The target was 7,8-dihydroneopterin aldolase from Gammaproteobacteria.

Target sequence: MITIRIKDLRLRTYIGFNDDERQKRQDVVINVRFSYMADHAAETDDVKYAVNYRTITKDIIRLVEEGRFMLLERLAAEVLELVMSHPKIGFAEVEVDKPHALRFSDSVSATLSASR

Starting minibinder sequence: QELKVTTAPFPFEQGGYNYYLSITIVFKAKNKKEAREIVKIFAEDLKEMLERAFASLSKKERKKLVKKGVESMEKEGEKEVKKINN

Co-folded model of the target and the binder:
Amino acid sequence: MITIRIKDLRLRTYIGFNDDERQKRQDVVINVRFSYMADHAAETDDVKYAVNYRTITKDIIRLVEEGRFMLLERLAAEVLELVMSHPKIGFAEVEVDKPHALRFSDSVSATLSASR
Amino acid sequence: QELKVTTAPFPFEQGGYNYYLSITIVFKAKNKKEAREIVKIFAEDLKEMLERAFASLSKKERKKLVKKGVESMEKEGEKEVKKINN
């Protein structure tokens, strides 16, 4: 079993539901890890048996930067659903962090995971 | 002092998947009193956030999950507060 991590993917998107947040892109930091069985890929060094993390990263960037979100957990859920749409993936975890989201906090994050 | 408070993960089922959600806040506080005030503010905000996040669930199931999440933030928050020097 192989686990892939996409770490500290820094993107900009509309996140929040108040007027200021809907009119201005804000920074988010996204961390993804996912797991799949890679016995054939590891034994054969054959790319057709591996999950293509570059494609997943590209799709996440498009989803996030072209989207609009009110809630951190909604953004996390949409990224997670995208990752889990790849049939070989049996587990994924997505963390979405919004720096300076609260007056008294350095950040607030939502972490969502799924398994099949 | 920097505090990191994470709710216990709570499961729910949607769209044919089993999900686990946790919420983490990272903040700084000078003492236990300030830390408790911040945790209280966030727990109140978390209630509203979770009501919206689970809006697609039945009212009964949504109410149950929101209560569980808020209680978890308060419980885990107090555990972290107790680690602070006065």
């Amino acid at each position: 079993m192989i686990t892939i991590r996409i770490k500290d993917l820094r993107l900009r998107t509309y996140i929040g539901f108040n007027d200021d947040e809907r009119q201005k892109r804000q920074d988010v930091v996204i961390n993804v890890r996912f797991s799949y069985m890679a016995d054939h890929a590891a034994e054969t060094d054959d790319v057709k048996y591996a999950v293509n993390y570059r494609t997943i990263t590209k799709d996440i960037i498009r989803l996030v930067e072209e989207g609009r979100f009110m809630l951190l957990e909604r953004l996390a859920a949409e990224v997670l659903e995208l990752v889990m749409s790849h049939p070989k993936i049996g587990f994924a975890e997505v963390e979405v962090d919004k720096p300076h989201a609260l007056r008294f906090s350095d950040s607030v994050s939502a972490t969502l995971s799924a398994s099949r | 002092q920097e505090l990191k408070v994470t709710t216990a993960p709570f499961p729910f089922e949607q769209g044919g998947y089993n999900y686990y959600l946790s919420i983490t806040i990272v903040f700084k506080a000078k003492n236990k009193k300030e830390a408790r005030e911040i945790v209280k503010i966030f727990a109140e905000d978390l209630k509203e956030m979770l009501e919206r996040a689970f809006a697609s669930l039945s009212k009964k199931e949504r109410k149950k999950l929101v209560k569980k999440g808020v209680e978890s933030m308060e419980k885990e928050g107090e555990k972290e507060v107790k680690k602070i020097n006065n």

All structures and binding outcomes described here were predicted by computation, and none was measured.

The first candidate carried Y20A, in the binder's third strand, and was computed to be favorable relative to the starting design. The starting design had no reliably predicted position on the target, whereas the candidate settled into one, with a backbone-to-backbone hydrogen bond between A20 and target strand residue S113. Because such a bond does not involve the side chain, removing the bulky ring may have helped by letting the two strands approach each other. This candidate became the incumbent.

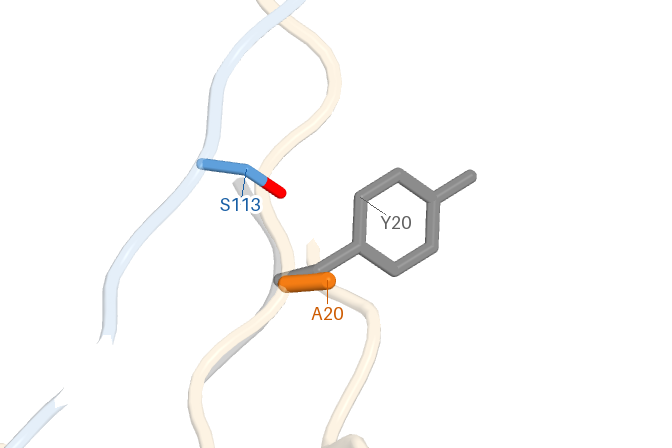
Binder substitution Y20A beside target S113, with the old side chain in gray, the new one in orange and the target in blue. Each close-up shows one of several predicted models, with close polar atoms joined by dashes; the text follows the consensus of the predictions, so the two can differ.

G16E, in a binder loop, was computed to be neutral. The glycine had only grazed target R116, and the glutamate made similarly marginal contact with target S115 and R116, while binder Y17 gained packing against target A114. The new acid formed no salt bridge with the nearby arginine, and the incumbent was retained.

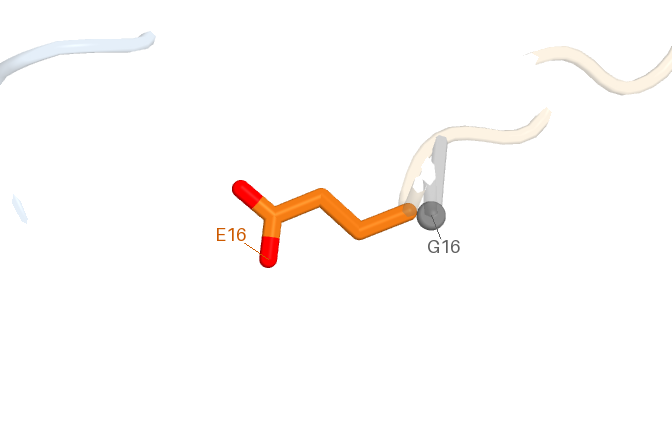
Binder substitution G16E, with no target residue near enough to be drawn.

In the binder's first helix, L50M was computed to be unfavorable. The leucine had made no consistent target contact. The methionine brushed target E73, and binder L21 gained packing against the same residue. These added contacts did not explain the decline, and the substitution was dropped.

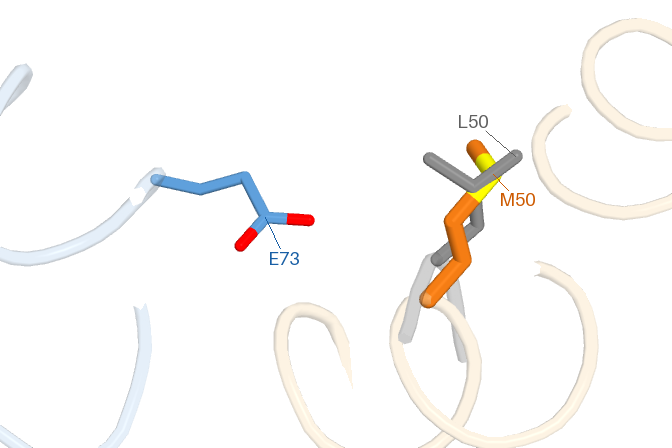
Binder substitution L50M with target E73.

The next candidate combined F12H in the binder's second strand with N18D and S22T in the third, and was computed to be strongly unfavorable. In the incumbent, F12 packed against target L112, while N18 and S22 formed backbone hydrogen bonds with target S115 and T111, respectively. The candidate could no longer be placed with confidence. A more polar ring may have suited the target leucine poorly, or the other changes may have disturbed strand pairing, but their effects could not be separated.

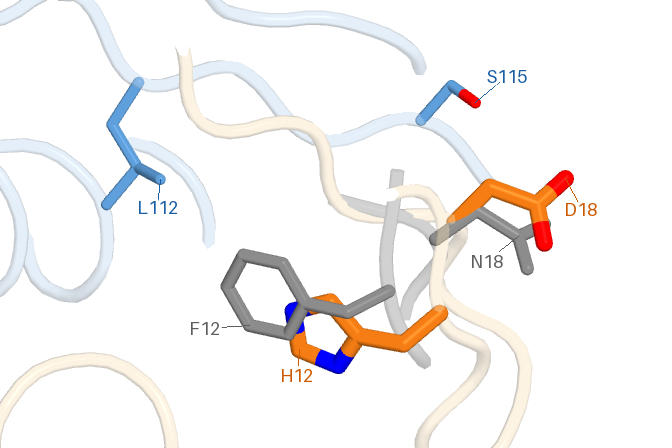
Binder substitutions N18D and F12H with target L112 and S115.

A strongly unfavorable result was also computed for Y17E, in the binder's third strand. The tyrosine had rested against target M84 and R116, and with glutamate no dependable binding arrangement emerged. An aromatic ring offers a broad surface to both methionine and the long arginine side chain. The possibility of a charge pair with the arginine apparently did not replace that packing.

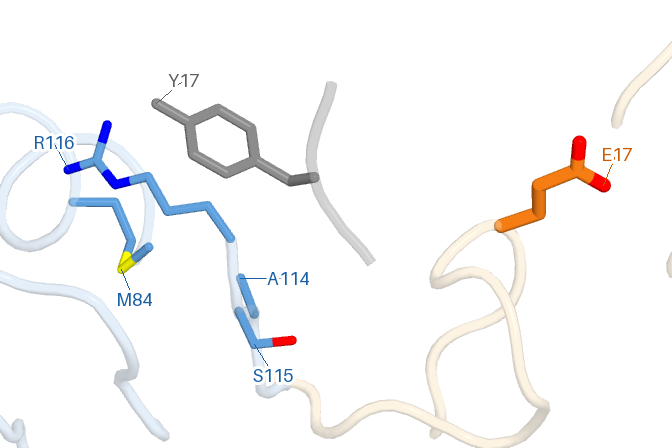
Binder substitution Y17E, laid onto the incumbent's pose, with target M84, A114, S115 and R116.

Together, A20L in the binder's third strand and I41W and M49E in its first helix were computed to be strongly unfavorable. Beforehand, A20 had paired with the backbone of target S113, I41 had packed against target F104, and M49 had lightly touched target E73. Afterward, the binder's placement was uncertain. Crowding by the larger leucine or tryptophan was plausible, as was repulsion between the two glutamates, but this candidate isolated no cause.

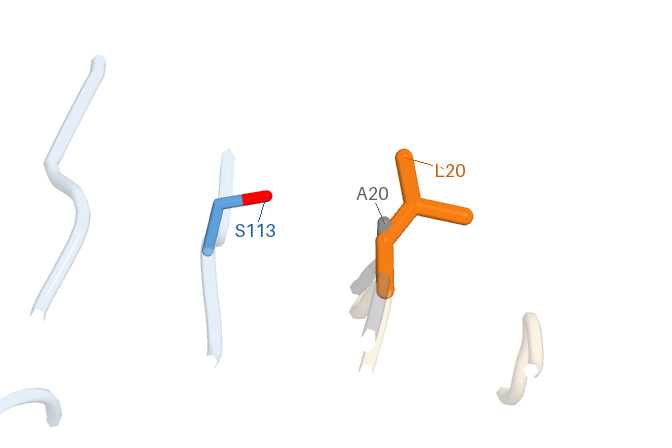
Binder substitution A20L, from the combined candidate, with target S113.

On its own, A20L was computed to be unfavorable. The incumbent's arrangement, with its backbone bond from A20 to target S113, gave way to an unreliable placement. Leucine thus resembled the original tyrosine, suggesting that this position had little room for a large side chain. The decline was smaller than for the triple substitution, so I41W, M49E or both had probably added to that loss.

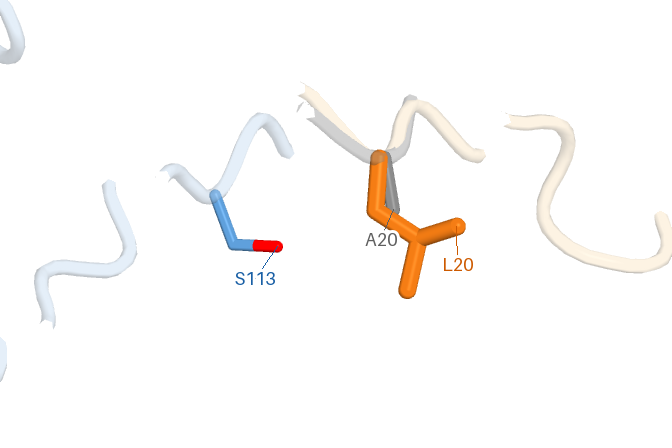
The single binder substitution A20L with target S113.

F27I in the binder's third strand, combined with R52Y and A53E in its first helix, was computed to be unfavorable. The original residues had packed against target S105, F17 and E73, respectively, and the candidate yielded no trustworthy complex. The set removed a ring from the strand and made the helix more negative near a target glutamate. Either change could have mattered, and no single substitution could be blamed.

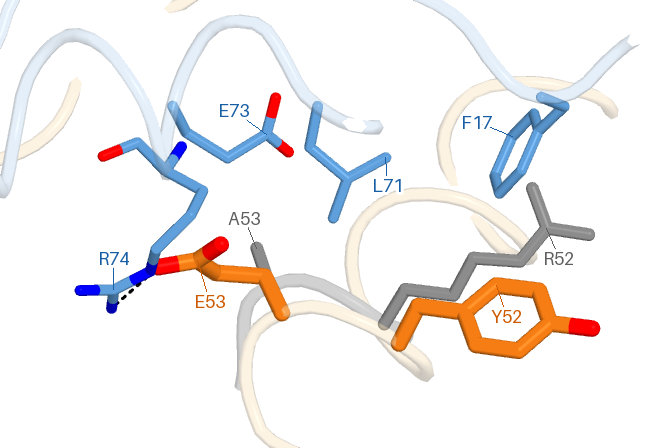
Binder substitutions A53E and R52Y with target F17, L71, E73 and R74.

The computed effect of A53E alone was likewise unfavorable. Where alanine had packed only against target E73, glutamate reached target L71, E73 and R74 and hydrogen-bonded to the R74 backbone. Elsewhere, however, binder I25 lost its packing with target S105, and binder K28 lost its salt bridge to target D106. Those losses, perhaps together with the cost of placing two acids side by side, appeared to outweigh the local gains.

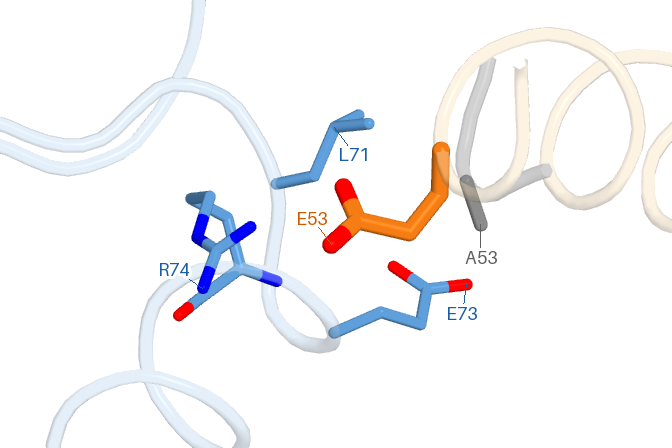
Binder substitution A53E with target L71, E73 and R74.

F42E, also in the binder's first helix, made essentially no computed difference. The phenylalanine had packed against target L102 and V108. Glutamate kept the L102 contact and hydrogen-bonded to the backbone of target loop residues F104 and S105, while binder D45 gained a salt bridge to target R103. Binder I25 and V26 lost their packing with target S105 and D106, respectively. Polar gains seemed to balance the lost packing, and the incumbent stayed in place.

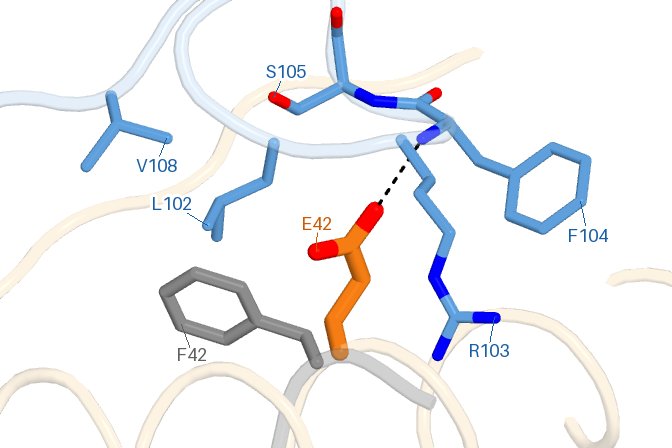
Binder substitution F42E with target L102, R103, F104, S105 and V108.

A candidate carrying S22T in the third strand and A35G and K40R in the first helix was computed to be strongly unfavorable. Of the original residues, only S22 had engaged the target steadily, through a backbone hydrogen bond with T111, and the candidate had no reliable placement. S22T had now appeared in two strongly unfavorable combinations, which cast suspicion on its added methyl group without isolating it. Glycine could also have destabilized the helix.

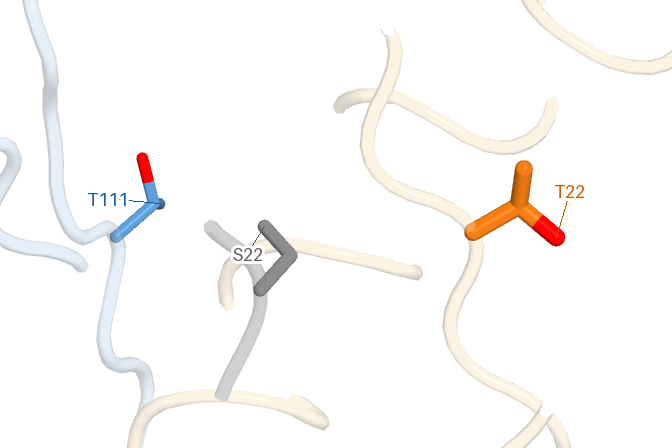
Binder substitution S22T, laid onto the incumbent's pose, with target T111.

In the binder's third strand, A20D was computed to be unfavorable. Aspartate preserved the backbone hydrogen bond with target S113, although binder V26 lost its packing against target D106. Alanine had now outranked tyrosine, leucine and aspartate, consistent with a preference for a small, uncharged side chain where the strands met.

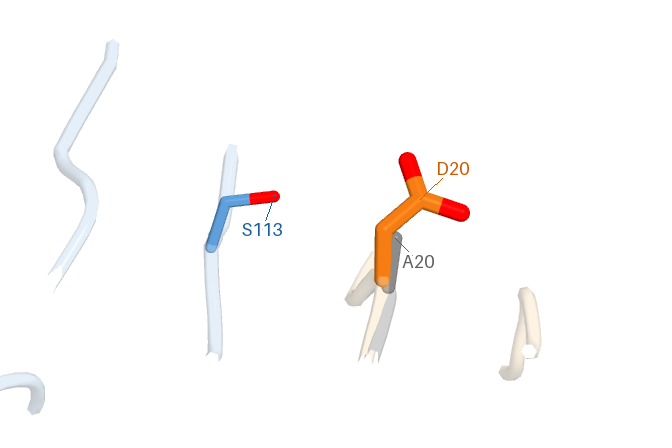
Binder substitution A20D with target S113.

For Y17D, in the same strand, the computed outcome was strongly unfavorable. The ring that had lain against target M84 and R116 was removed, and the prediction no longer settled on a convincing complex. Both acidic replacements had therefore behaved alike. This suggested a need for the tyrosine's packing surface, an intolerance of negative charge at this position, or both.

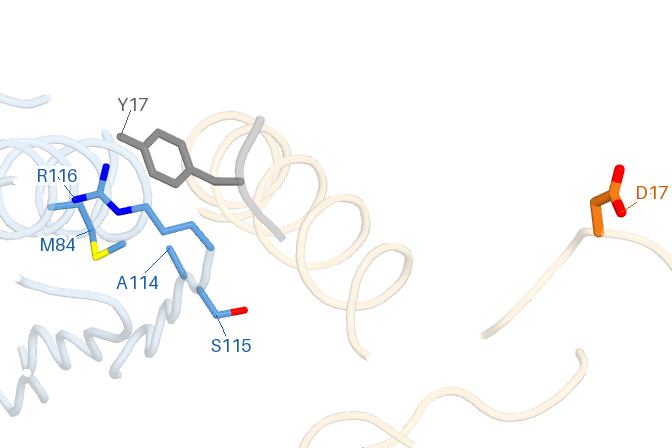
Binder substitution Y17D, laid onto the incumbent's pose, with target M84, A114, S115 and R116.

Toward the other end of that strand, F27L was computed to be unfavorable. Leucine packed against target S105 as phenylalanine had, and binder K28 gained packing with target D106, so the contacts did not account for the result. The incumbent still differed from the start only by Y20A.

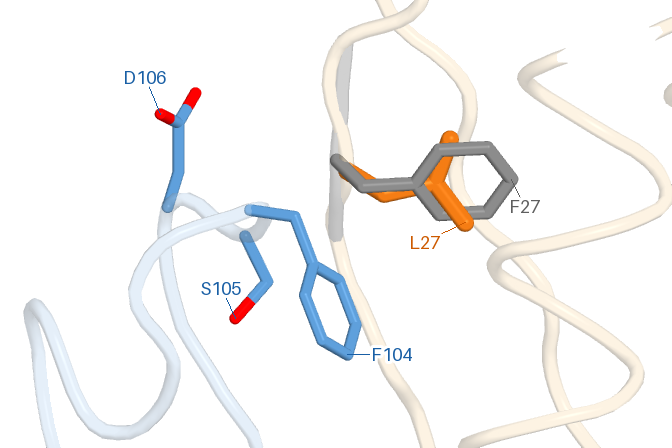
Binder substitution F27L with target F104, S105 and D106.

Y19K, also in the binder's third strand, was computed to be strongly favorable. The tyrosine had packed against target L80, L112 and A114, of which lysine kept only A114. Binder Y17 gained packing with target A114, and binder R52 exchanged its contact with target F17 for a salt bridge to target E73. Replacing a rigid ring with a slender, flexible chain may have let the strand and helix seat better, since the lysine formed no salt bridge to the target itself. This candidate became the incumbent, carrying Y19K and Y20A.

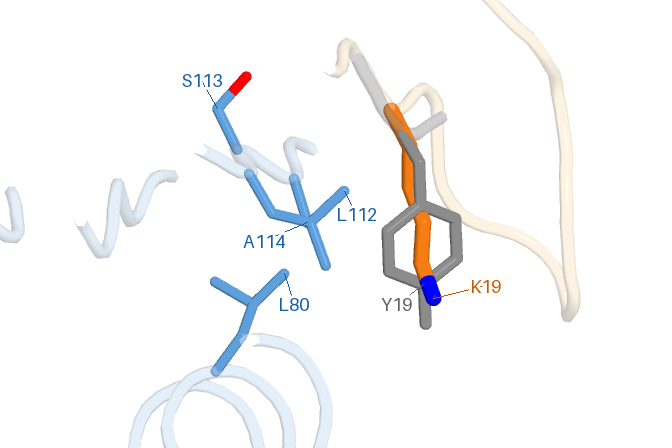
Binder substitution Y19K with target L80, L112, S113 and A114.

The combination of F10L in the binder's second strand, I38K in its first helix and M73F in its second helix was computed to be favorable. Binder positions 10 and 73 had no persistent target contact before or after. I38 had packed against target F104, which the lysine only skimmed. Binder I41 also lost its packing with F104, while binder F42 gained that contact and gave up target V108. Binder I25 moved from target S105 to L102 and V108, more hydrophobic partners that plausibly suited isoleucine better. No substitution could be credited individually, and all three were kept.

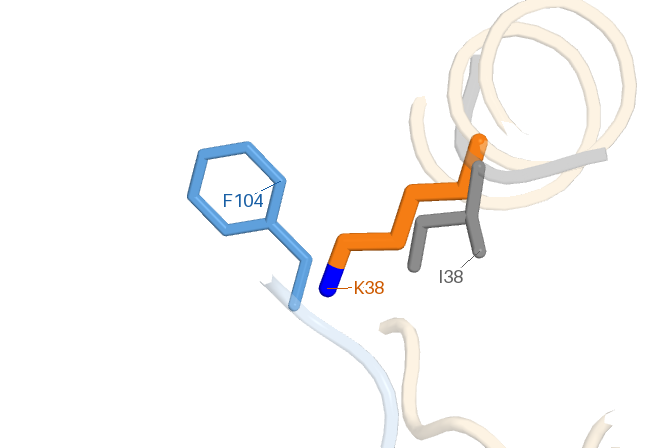
Binder substitution I38K with target F104.

This last candidate was the best overall. It carried F10L, Y19K, Y20A, I38K and M73F, and was computed to be strongly favorable relative to the starting design.

Final sequence: QELKVTTAPLPFEQGGYNKALSITIVFKAKNKKEAREKVKIFAEDLKEMLERAFASLSKKERKKLVKKGVESFEKEGEKEVKKINN

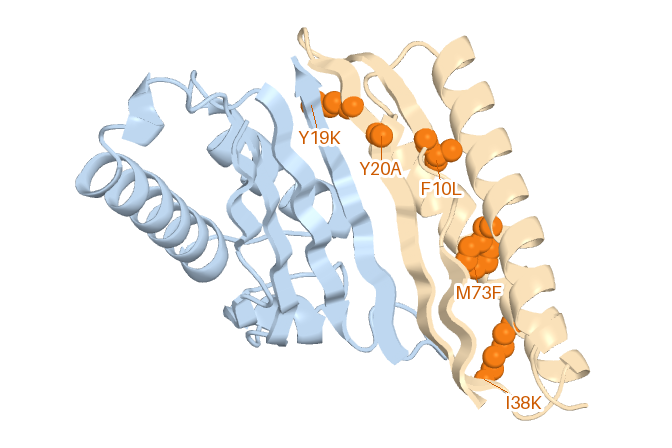
The whole final complex, with the target in pale blue, the binder in pale orange and side chains that differ from the start as orange spheres.

Overall, the predictions favored a binder that laid a strand along target residues D106 to R116. Backbone hydrogen bonds joined binder N18, A20, S22 and T24 to target S115, S113, T111 and S109, respectively, and binder V26 to target D106 and S107. The intervening side chains supplied packing: binder K19 against target A114, L21 against target L112, I23 against target A110, and I25 against target L102 and V108. Binder F12 added a ring against target L112. The clearest preferences were for a small, uncharged residue at binder position 20, lysine over tyrosine at 19, and tyrosine over an acid at 17, where it packed against target M84, A114 and R116 and hydrogen-bonded to R116. At the strand's other end, phenylalanine was preferred to leucine at 27, and binder K28 formed a salt bridge with target D106, although binder E2 left a like charge near that aspartate.

The binder's first helix completed the modelled interface. F42 lay against target L102, F104 and S105, and D45 against target L102, while R52 packed against target L71 and paired its positive charge with target E73. Position 42 had accepted either an aromatic ring or a glutamate that bonded to the target loop's backbone, whereas position 53, beside target E73, favored alanine over glutamate. The predictions argued against bulk at binder position 20, acids at 17, 20 and 53, and methionine at 50. They favored side chains compatible with close strand pairing, and additional contacts alone did not ensure better predicted binding.